An isoleucine on a strand of the archaeal signal recognition particle 19 kDa protein lay at the centre of the site studied here, offering a nanobody both a hydrophobic side chain to cover and a backbone to hydrogen-bond with. All structures and binding outcomes below were predicted by computer, and none was measured.

Target sequence: MVVWPSNIDSTKSRSEGRKISLKDSVKSPKPKELIEAAKELGILISVEEKSYPSNWWQEKTRIIVLKSKRKIELLKELASKIKEIRMRKRQ

Starting nanobody: QVQLVESGGGLVQPGGRLRLSCAASGFTGPIDNMQWYRQSPGTERELVAAILYRLGSTDYGDSVKGRFTISRDNAKTTVYLEMNSLKPEDTATYYCSALSDYTNYWGRGTQVTVSS

In silico complex, binder last:
Amino acid sequence: MVVWPSNIDSTKSRSEGRKISLKDSVKSPKPKELIEAAKELGILISVEEKSYPSNWWQEKTRIIVLKSKRKIELLKELASKIKEIRMRKRQ
Amino acid sequence: QVQLVESGGGLVQPGGRLRLSCAASGFTGPIDNMQWYRQSPGTERELVAAILYRLGSTDYGDSVKGRFTISRDNAKTTVYLEMNSLKPEDTATYYCSALSDYTNYWGRGTQVTVSS
């Protein structure tokens, strides 16, 4: 299952790629945070870098995760895990 | 230095079998997962199979599920892809990949050609 940071980003509209409610989302998740969250949940398969043909655009990071449950439920868990990780790092 | 070395590719008839191997070496941190990707000319690389190092959990692309099996040798950090019931559509360059420390590392690939 492919997951983009925008899928759980509260700063993105649904048309921009958000797949869960604003309440369940996390603000501006970074690729490394998404990767770390998927690792802690034990579902991370691979990290993929996408680049635009011209390289004038930006490279984009996405992850591939185990589909152990419904996509929306996994996205909510990823967002919640990022919030948890952020709280731990504030100690 | 990180190195991934694939072997076992070749030419095989439809319905045939092949076993690919990938030996990983030179990693300074733990390997989280190992994967097989493939790419045909004019297409994007696609994930074929993965094995999560810690628990041995596996996942497969829909087009290969039930025909391909990924496995590993824990003692040597070697991963295998057992490929059965091969089809012309499976013709591609097959790449070994290892996930370590937020990054996928890639082998040079091995060619698999399925042709009558």

Residues are numbered sequentially along each chain, not by an antibody scheme, and every mutation is in the binder. That isoleucine, target I45, was met by binder N33 and Q35 from CDR1 and by L52 and D59 from CDR2. CDR3 reached from the same strand to a target helix, while binder framework residues Y37 and E44 added polar contacts. Each mutant was built on the best design so far, the incumbent, and compared with it.

N33->I + Q35->A replaced CDR1 amides that hydrogen-bonded to the target backbone, N33 at L44 and I45, and Q35 at I45. The modelled interaction became far weaker, and the nanobody could not be placed reliably. Neither new side chain can form hydrogen bonds, which probably left the strand's polar groups without partners.

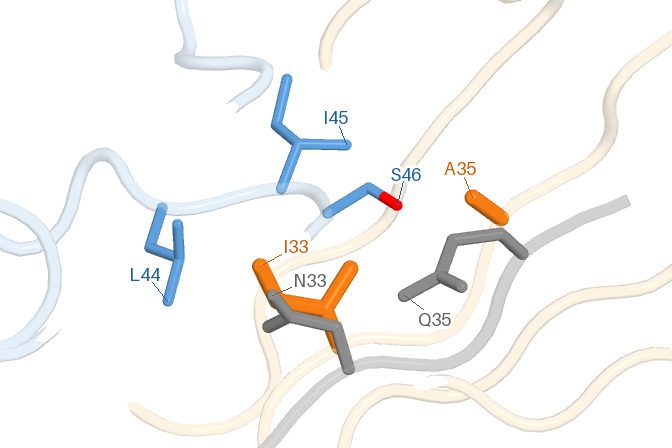
N33->I + Q35->A beside target L44, I45 and S46, with old side chains gray, new ones orange and target residues blue. Here and below, any dashes link polar atoms that lie close in one sampled model; the discussion ignores those that don't recur across predictions.

In D32->Y + A50->S, the original aspartate formed a salt bridge with target K39, and the alanine grazed target I45. The pair was predicted to diminish binding greatly. No dependable structure emerged, so loss of the charge pair and a new hydroxyl beside a hydrophobic residue both remained possible causes.

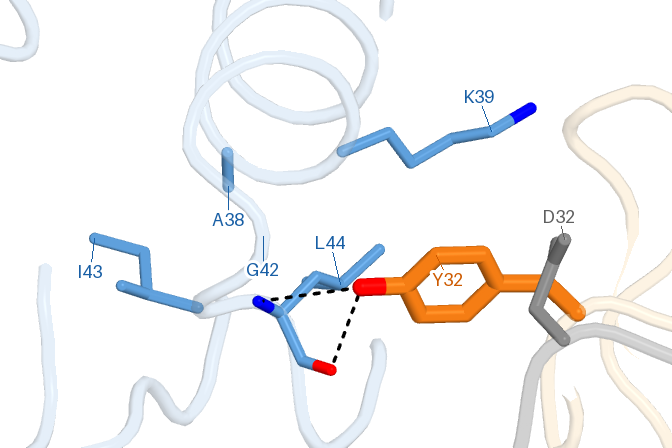
D32->Y near target K39, G42 and L44.

Y102->L altered a CDR3 tyrosine resting on I35 and E36 of the target helix. Predicted binding was essentially unchanged, and the incumbent stayed. Leucine lay against target I35 and K39, although binder L99 lost touch with target V47. An aliphatic side chain apparently could stand in for the ring at this stage.

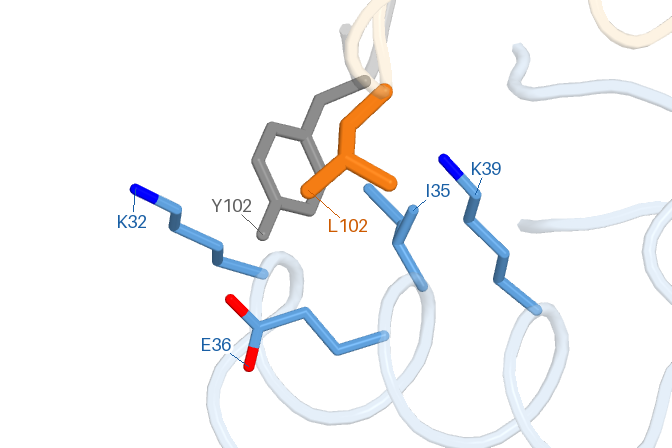
Y102->L against target K32, I35, E36 and K39.

S57->R + T103->R changed a CDR2 serine that brushed target L66 and a CDR3 threonine with no lasting contact. The modelled interaction grew stronger, and both arginines were carried forward. R57 only skimmed target L66, as R103 did target V47, while binder N104 gained packing against that valine. These light contacts did not clearly explain the gain.

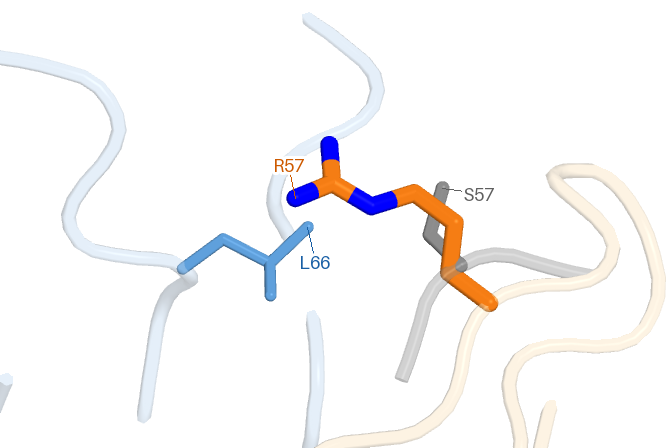
S57->R next to target L66.

N33->Y put an aromatic ring in place of the asparagine bonded to the backbone of target L44 and I45. Predicted binding diminished sharply. The tyrosine covered target I45 and S46 and bonded to the V47 backbone, but binder Y37 lost target E48, and binder L52 lost target L66. Its bulk probably disturbed the fit on either side.

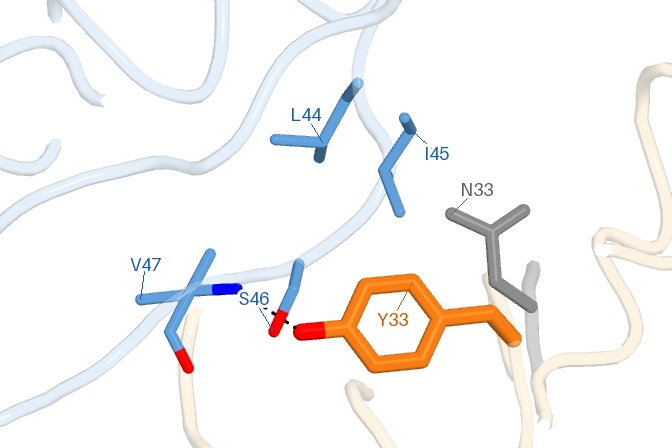
N33->Y along target L44, I45, S46 and V47.

N33->S + Y53->F shortened the same backbone-bonding asparagine and removed the hydroxyl from a CDR2 tyrosine that made no consistent contact. This was predicted to boost binding, and the mutant became the incumbent. Serine kept the bond to the target I45 backbone, while F53 remained unengaged. A small polar residue may fit well so close to the strand, though neither mutation was tested alone.

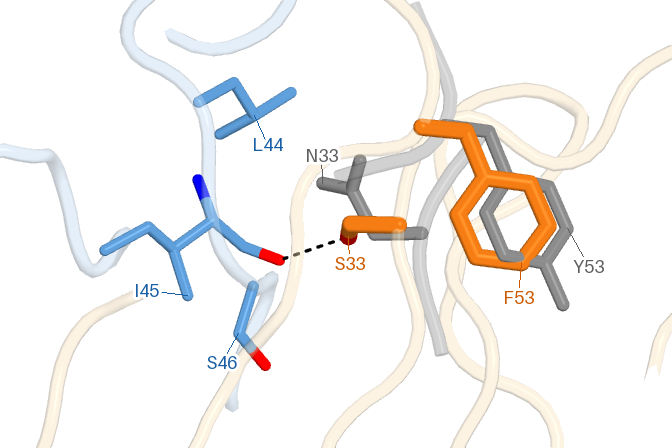
N33->S + Y53->F with target L44, I45 and S46.

Y102->D introduced an acid where the tyrosine lay on the target helix at I35 and E36. The modelled interaction held about level, and the mutation was not kept. D102 still touched target I35 and formed a salt bridge with target K39, but binder D32 lost its own bridge to that lysine. One charge pair seemed merely to replace another.

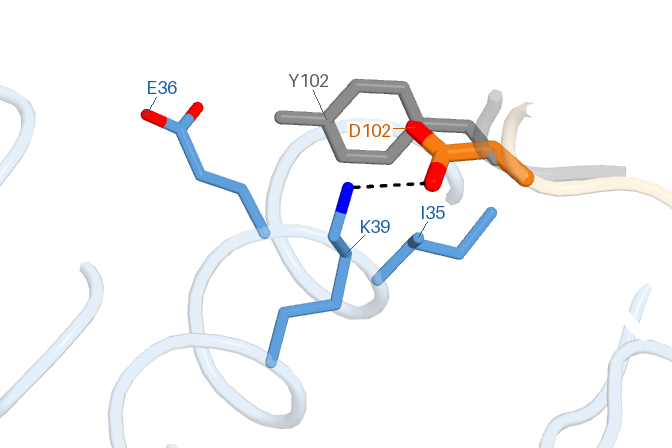
Y102->D facing target I35, E36 and K39.

L52->F + L99->V enlarged a CDR2 leucine contacting target I43, I45 and L66, and shortened a CDR3 leucine contacting target L44 and V47. A much weaker modelled interaction followed, with no trustworthy arrangement of the complex. Both replacements were hydrophobic, suggesting that shape mattered at one or both positions.

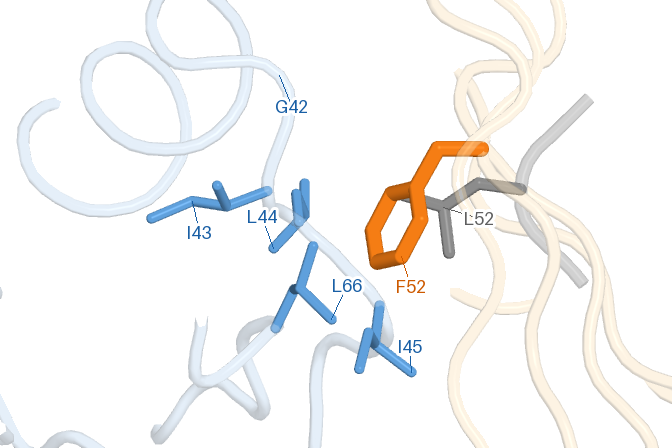
L52->F among target I43, L44, I45 and L66.

S33->L + D59->S exchanged the serine bonded to the target I45 backbone and the aspartate lying against target I45 and L66. Binding was predicted to diminish greatly. The nanobody shifted, with L33 against target L44, I45 and S46, and S59 touching only target I45. Binder Q35 also lost its backbone bond, consistent with leucine crowding the polar contacts at the strand.

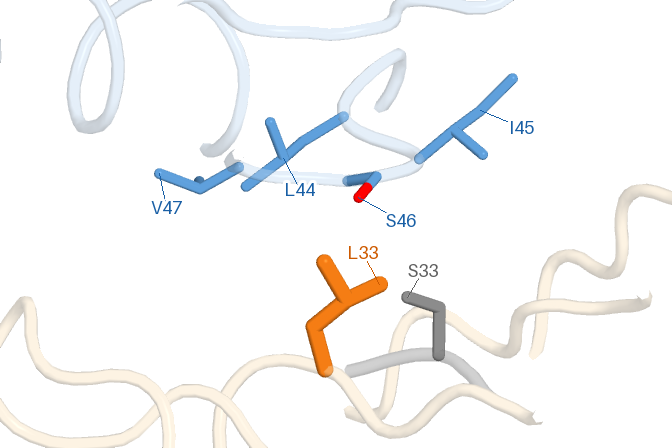
S33->L beside target L44, I45, S46 and V47.

D59->Y changed only the CDR2 aspartate over target I45 and L66. The modelled interaction got stronger, and Y59 joined the incumbent. The ring met the same residues, probably suiting their hydrocarbon side chains better than a charged carboxylate had. Elsewhere, binder L52 gained contact with target L44, binder L99 reached target S46, and binder Y102 hydrogen-bonded to target E36.

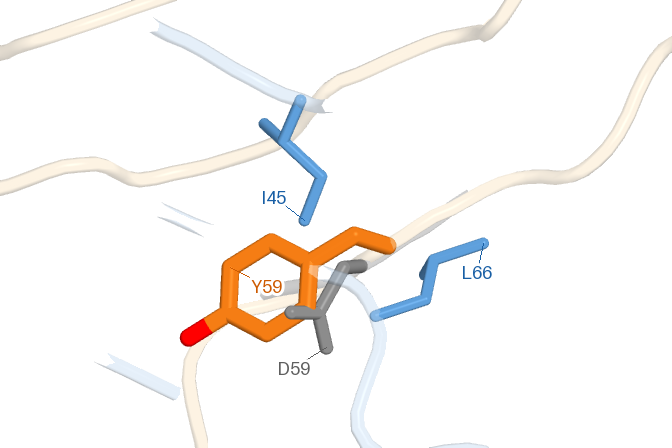
D59->Y over target I45 and L66.

R57->S + L99->F reverted an arginine that by now bonded to the target G42 backbone and leaned on target L66, and enlarged the leucine on target L44, S46 and V47. Together they greatly weakened the modelled interaction. S57 made no stable contact, and although F99 reached target I35, binder L52 and Y59 both left target L66. Either the missing arginine or the added bulk could have unseated CDR2.

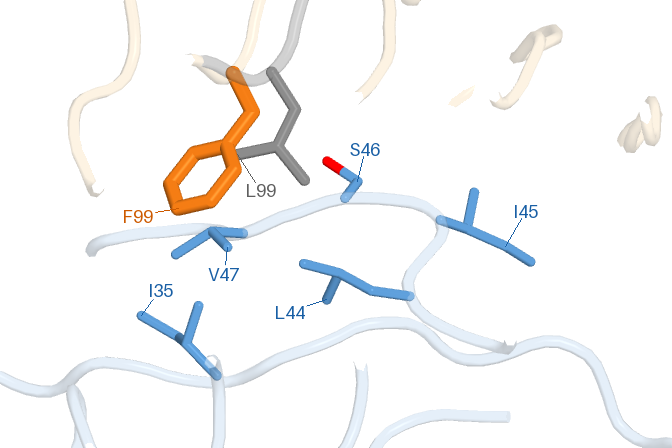
L99->F near target I35, L44, S46 and V47.

A50->V + L52->F added bulk to an alanine just reaching target I45 and to the leucine spanning target I43, L44, I45 and L66. Predicted binding diminished steeply. V50 pressed against target I45, but F52 retained only target L66, and binder Y59 lost target I45. The larger residues may have competed for limited room around that isoleucine.

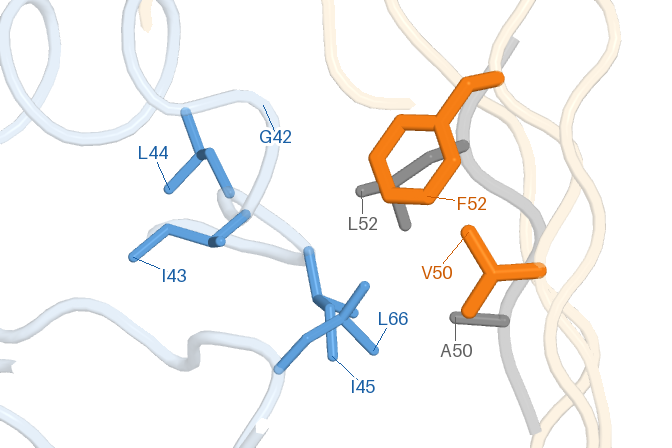
A50->V + L52->F around target I43, L44, I45 and L66.

N104->K replaced a CDR3 asparagine that hydrogen-bonded to target S46 and the target V47 backbone. The modelled interaction weakened. Lysine preserved those bonds, yet binder L52, L99 and Y102 lost their respective interactions with target L66, S46 and E36. Accommodating the longer chain perhaps required small shifts across the interface.

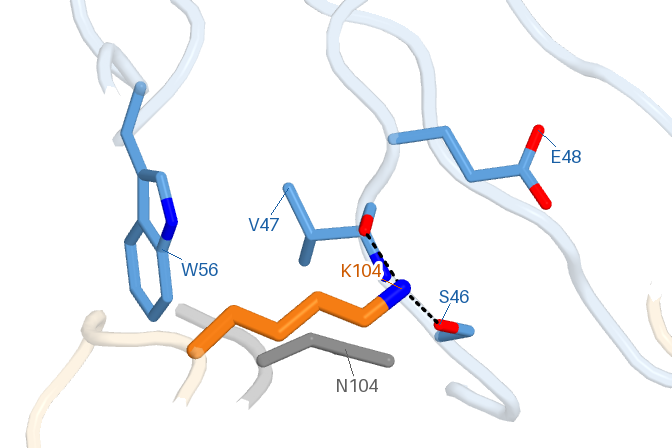
N104->K beside target S46, V47, E48 and W56.

L52->T + L99->I placed beta-branched residues at the leucines covering, respectively, target I43 to I45 plus L66, and target L44, S46 and V47. The mutant was predicted to bind far more weakly. T52 scarcely reached target L44, and I99 kept only target S46 and V47. Threonine was probably too short and polar for this patch, though the isoleucine may also have contributed.

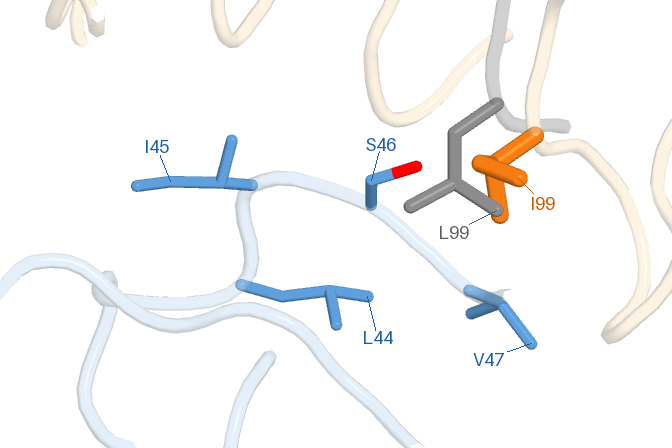
L99->I along target L44, I45, S46 and V47.

L52->W + Y59->I changed CDR2 residues that shared target I45 and L66. The modelled interaction became much weaker. Tryptophan lay on target L44 and I45 and bonded to the L44 backbone, while I59 touched target I45, but neither held target L66. The new bond apparently could not offset that loss and the broken hydrogen bonds from binder Y37 to target E48 and binder N104 to target S46.

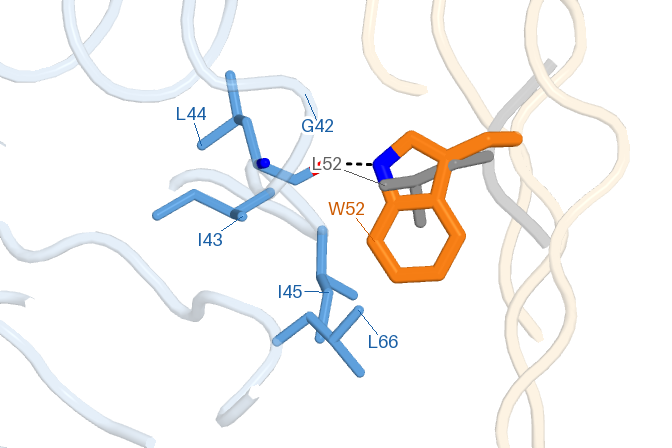
L52->W among target I43, L44, I45 and L66.

L99->R brought a charge to the position seated on target L44, S46 and V47. On its own it was predicted to diminish binding greatly. Arginine retained only target V47, and binder N104 lost its bond to target S46. A long, charged side chain was probably a poor match for this largely nonpolar surface.

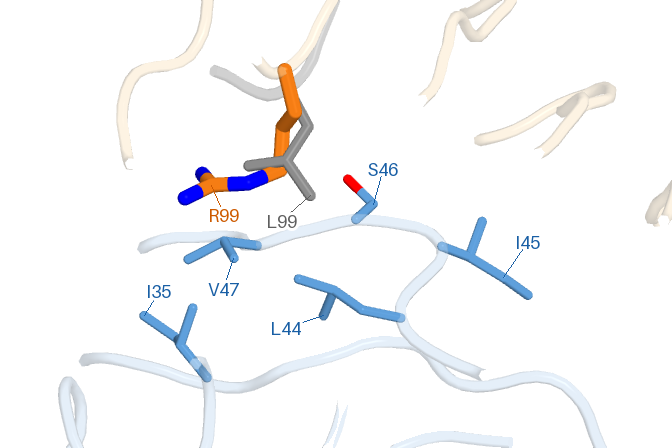
L99->R near target I35, L44, S46 and V47.

F53->M + Y102->E altered a phenylalanine with no persistent contact and the tyrosine that now lay on target K32 and I35 and bonded to target E36. The modelled interaction got weaker. M53 remained unengaged, and E102 kept only target I35. Reduced helix coverage or repulsion from target E36 might account for this, but an effect of M53 could not be excluded.

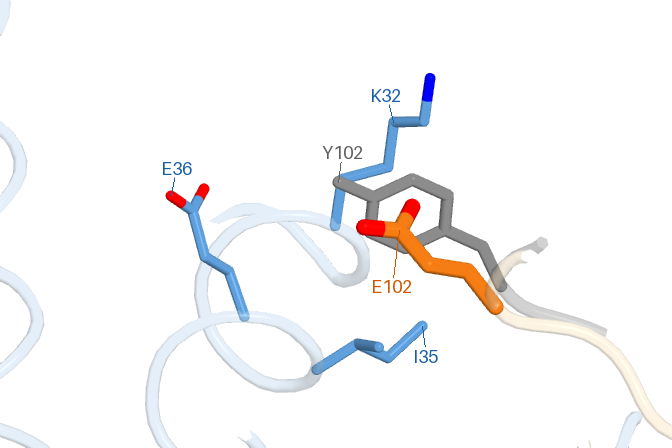
Y102->E facing target K32, I35 and E36.

S33->L + Y59->K removed the hydroxyl bonded to the target I45 backbone and the ring covering target I45 and L66. Predicted binding was greatly diminished, and no reliable complex was obtained. Plausibly each residue was mismatched, with leucine facing polar backbone and lysine facing hydrophobic side chains.

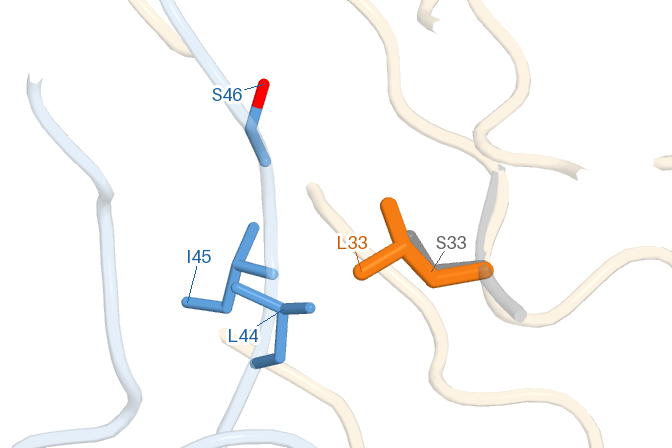
S33->L, superimposed on the incumbent's pose, beside target L44, I45 and S46.

Y102->S trimmed the side chain that contacted target K32, I35 and E36. The mutation was predicted to diminish binding. Serine made only glancing contact with target I35, K39 and V47, and binder D32, L52 and L99 each lost some packing. It was probably too small to cover the helix, whereas leucine and aspartate had still rested on target I35 in earlier incumbents.

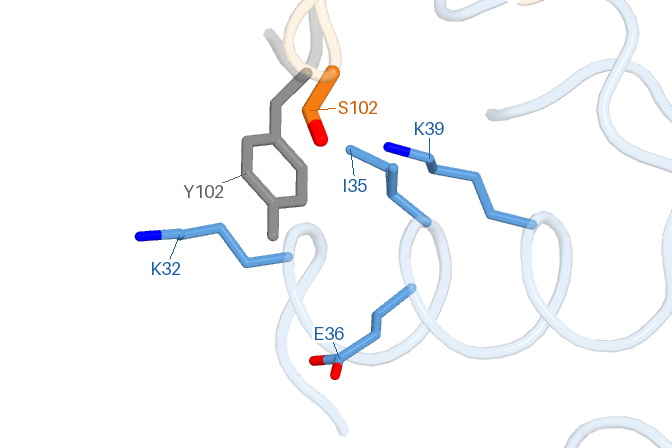
Y102->S against target K32, I35, E36 and K39.

The best design overall carried N33->S + Y53->F + S57->R + D59->Y + T103->R. Its modelled interaction was far stronger than that of the starting nanobody, and its interface was predicted with confidence.

Final sequence: QVQLVESGGGLVQPGGRLRLSCAASGFTGPIDSMQWYRQSPGTERELVAAILFRLGRTYYGDSVKGRFTISRDNAKTTVYLEMNSLKPEDTATYYCSALSDYRNYWGRGTQVTVSS

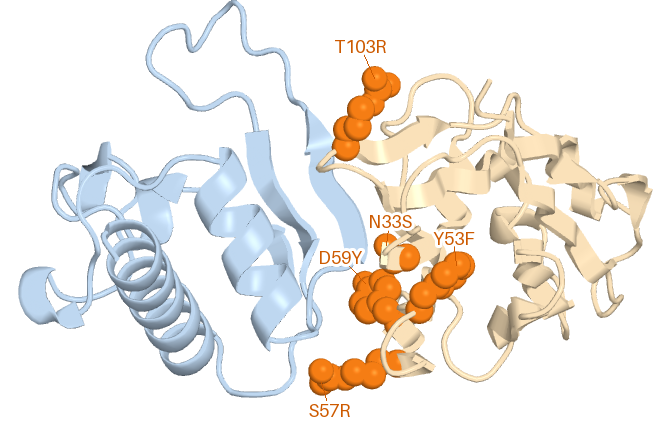
The final complex, with the target pale blue, the binder pale orange and side chains differing from the start as orange spheres.

Overall, the predictions favored a binder that hydrogen-bonded to the target strand from I45 to E48 and covered the hydrophobic residues flanking it. Binder S33, Q35, Y37 and N104 supplied the bonds, with compact polar side chains preferred at positions 33 and 104. Binder L52 and Y59 covered target I45 and L66, and binder L99 covered target L44 and V47. Tyrosine at 59 was the only gain traced to a single mutation. Every mutant that replaced either leucine fared far worse, although only L99->R was tested alone.

Around this core, the favored design paired binder D32 with target K39 and placed binder R57 at target G42 and L66, though that arginine's benefit was not separated from R103's. Binder position 102 was more tolerant, but no replacement bettered tyrosine against the helix. The predictions argued against bulky residues at binder position 33, reshaping the leucines at 52 and 99, arginine at 99, serine at 102 and lysine at 104. They also disfavored local contacts won at the cost of the strand's hydrogen bonds or the covering of target L66.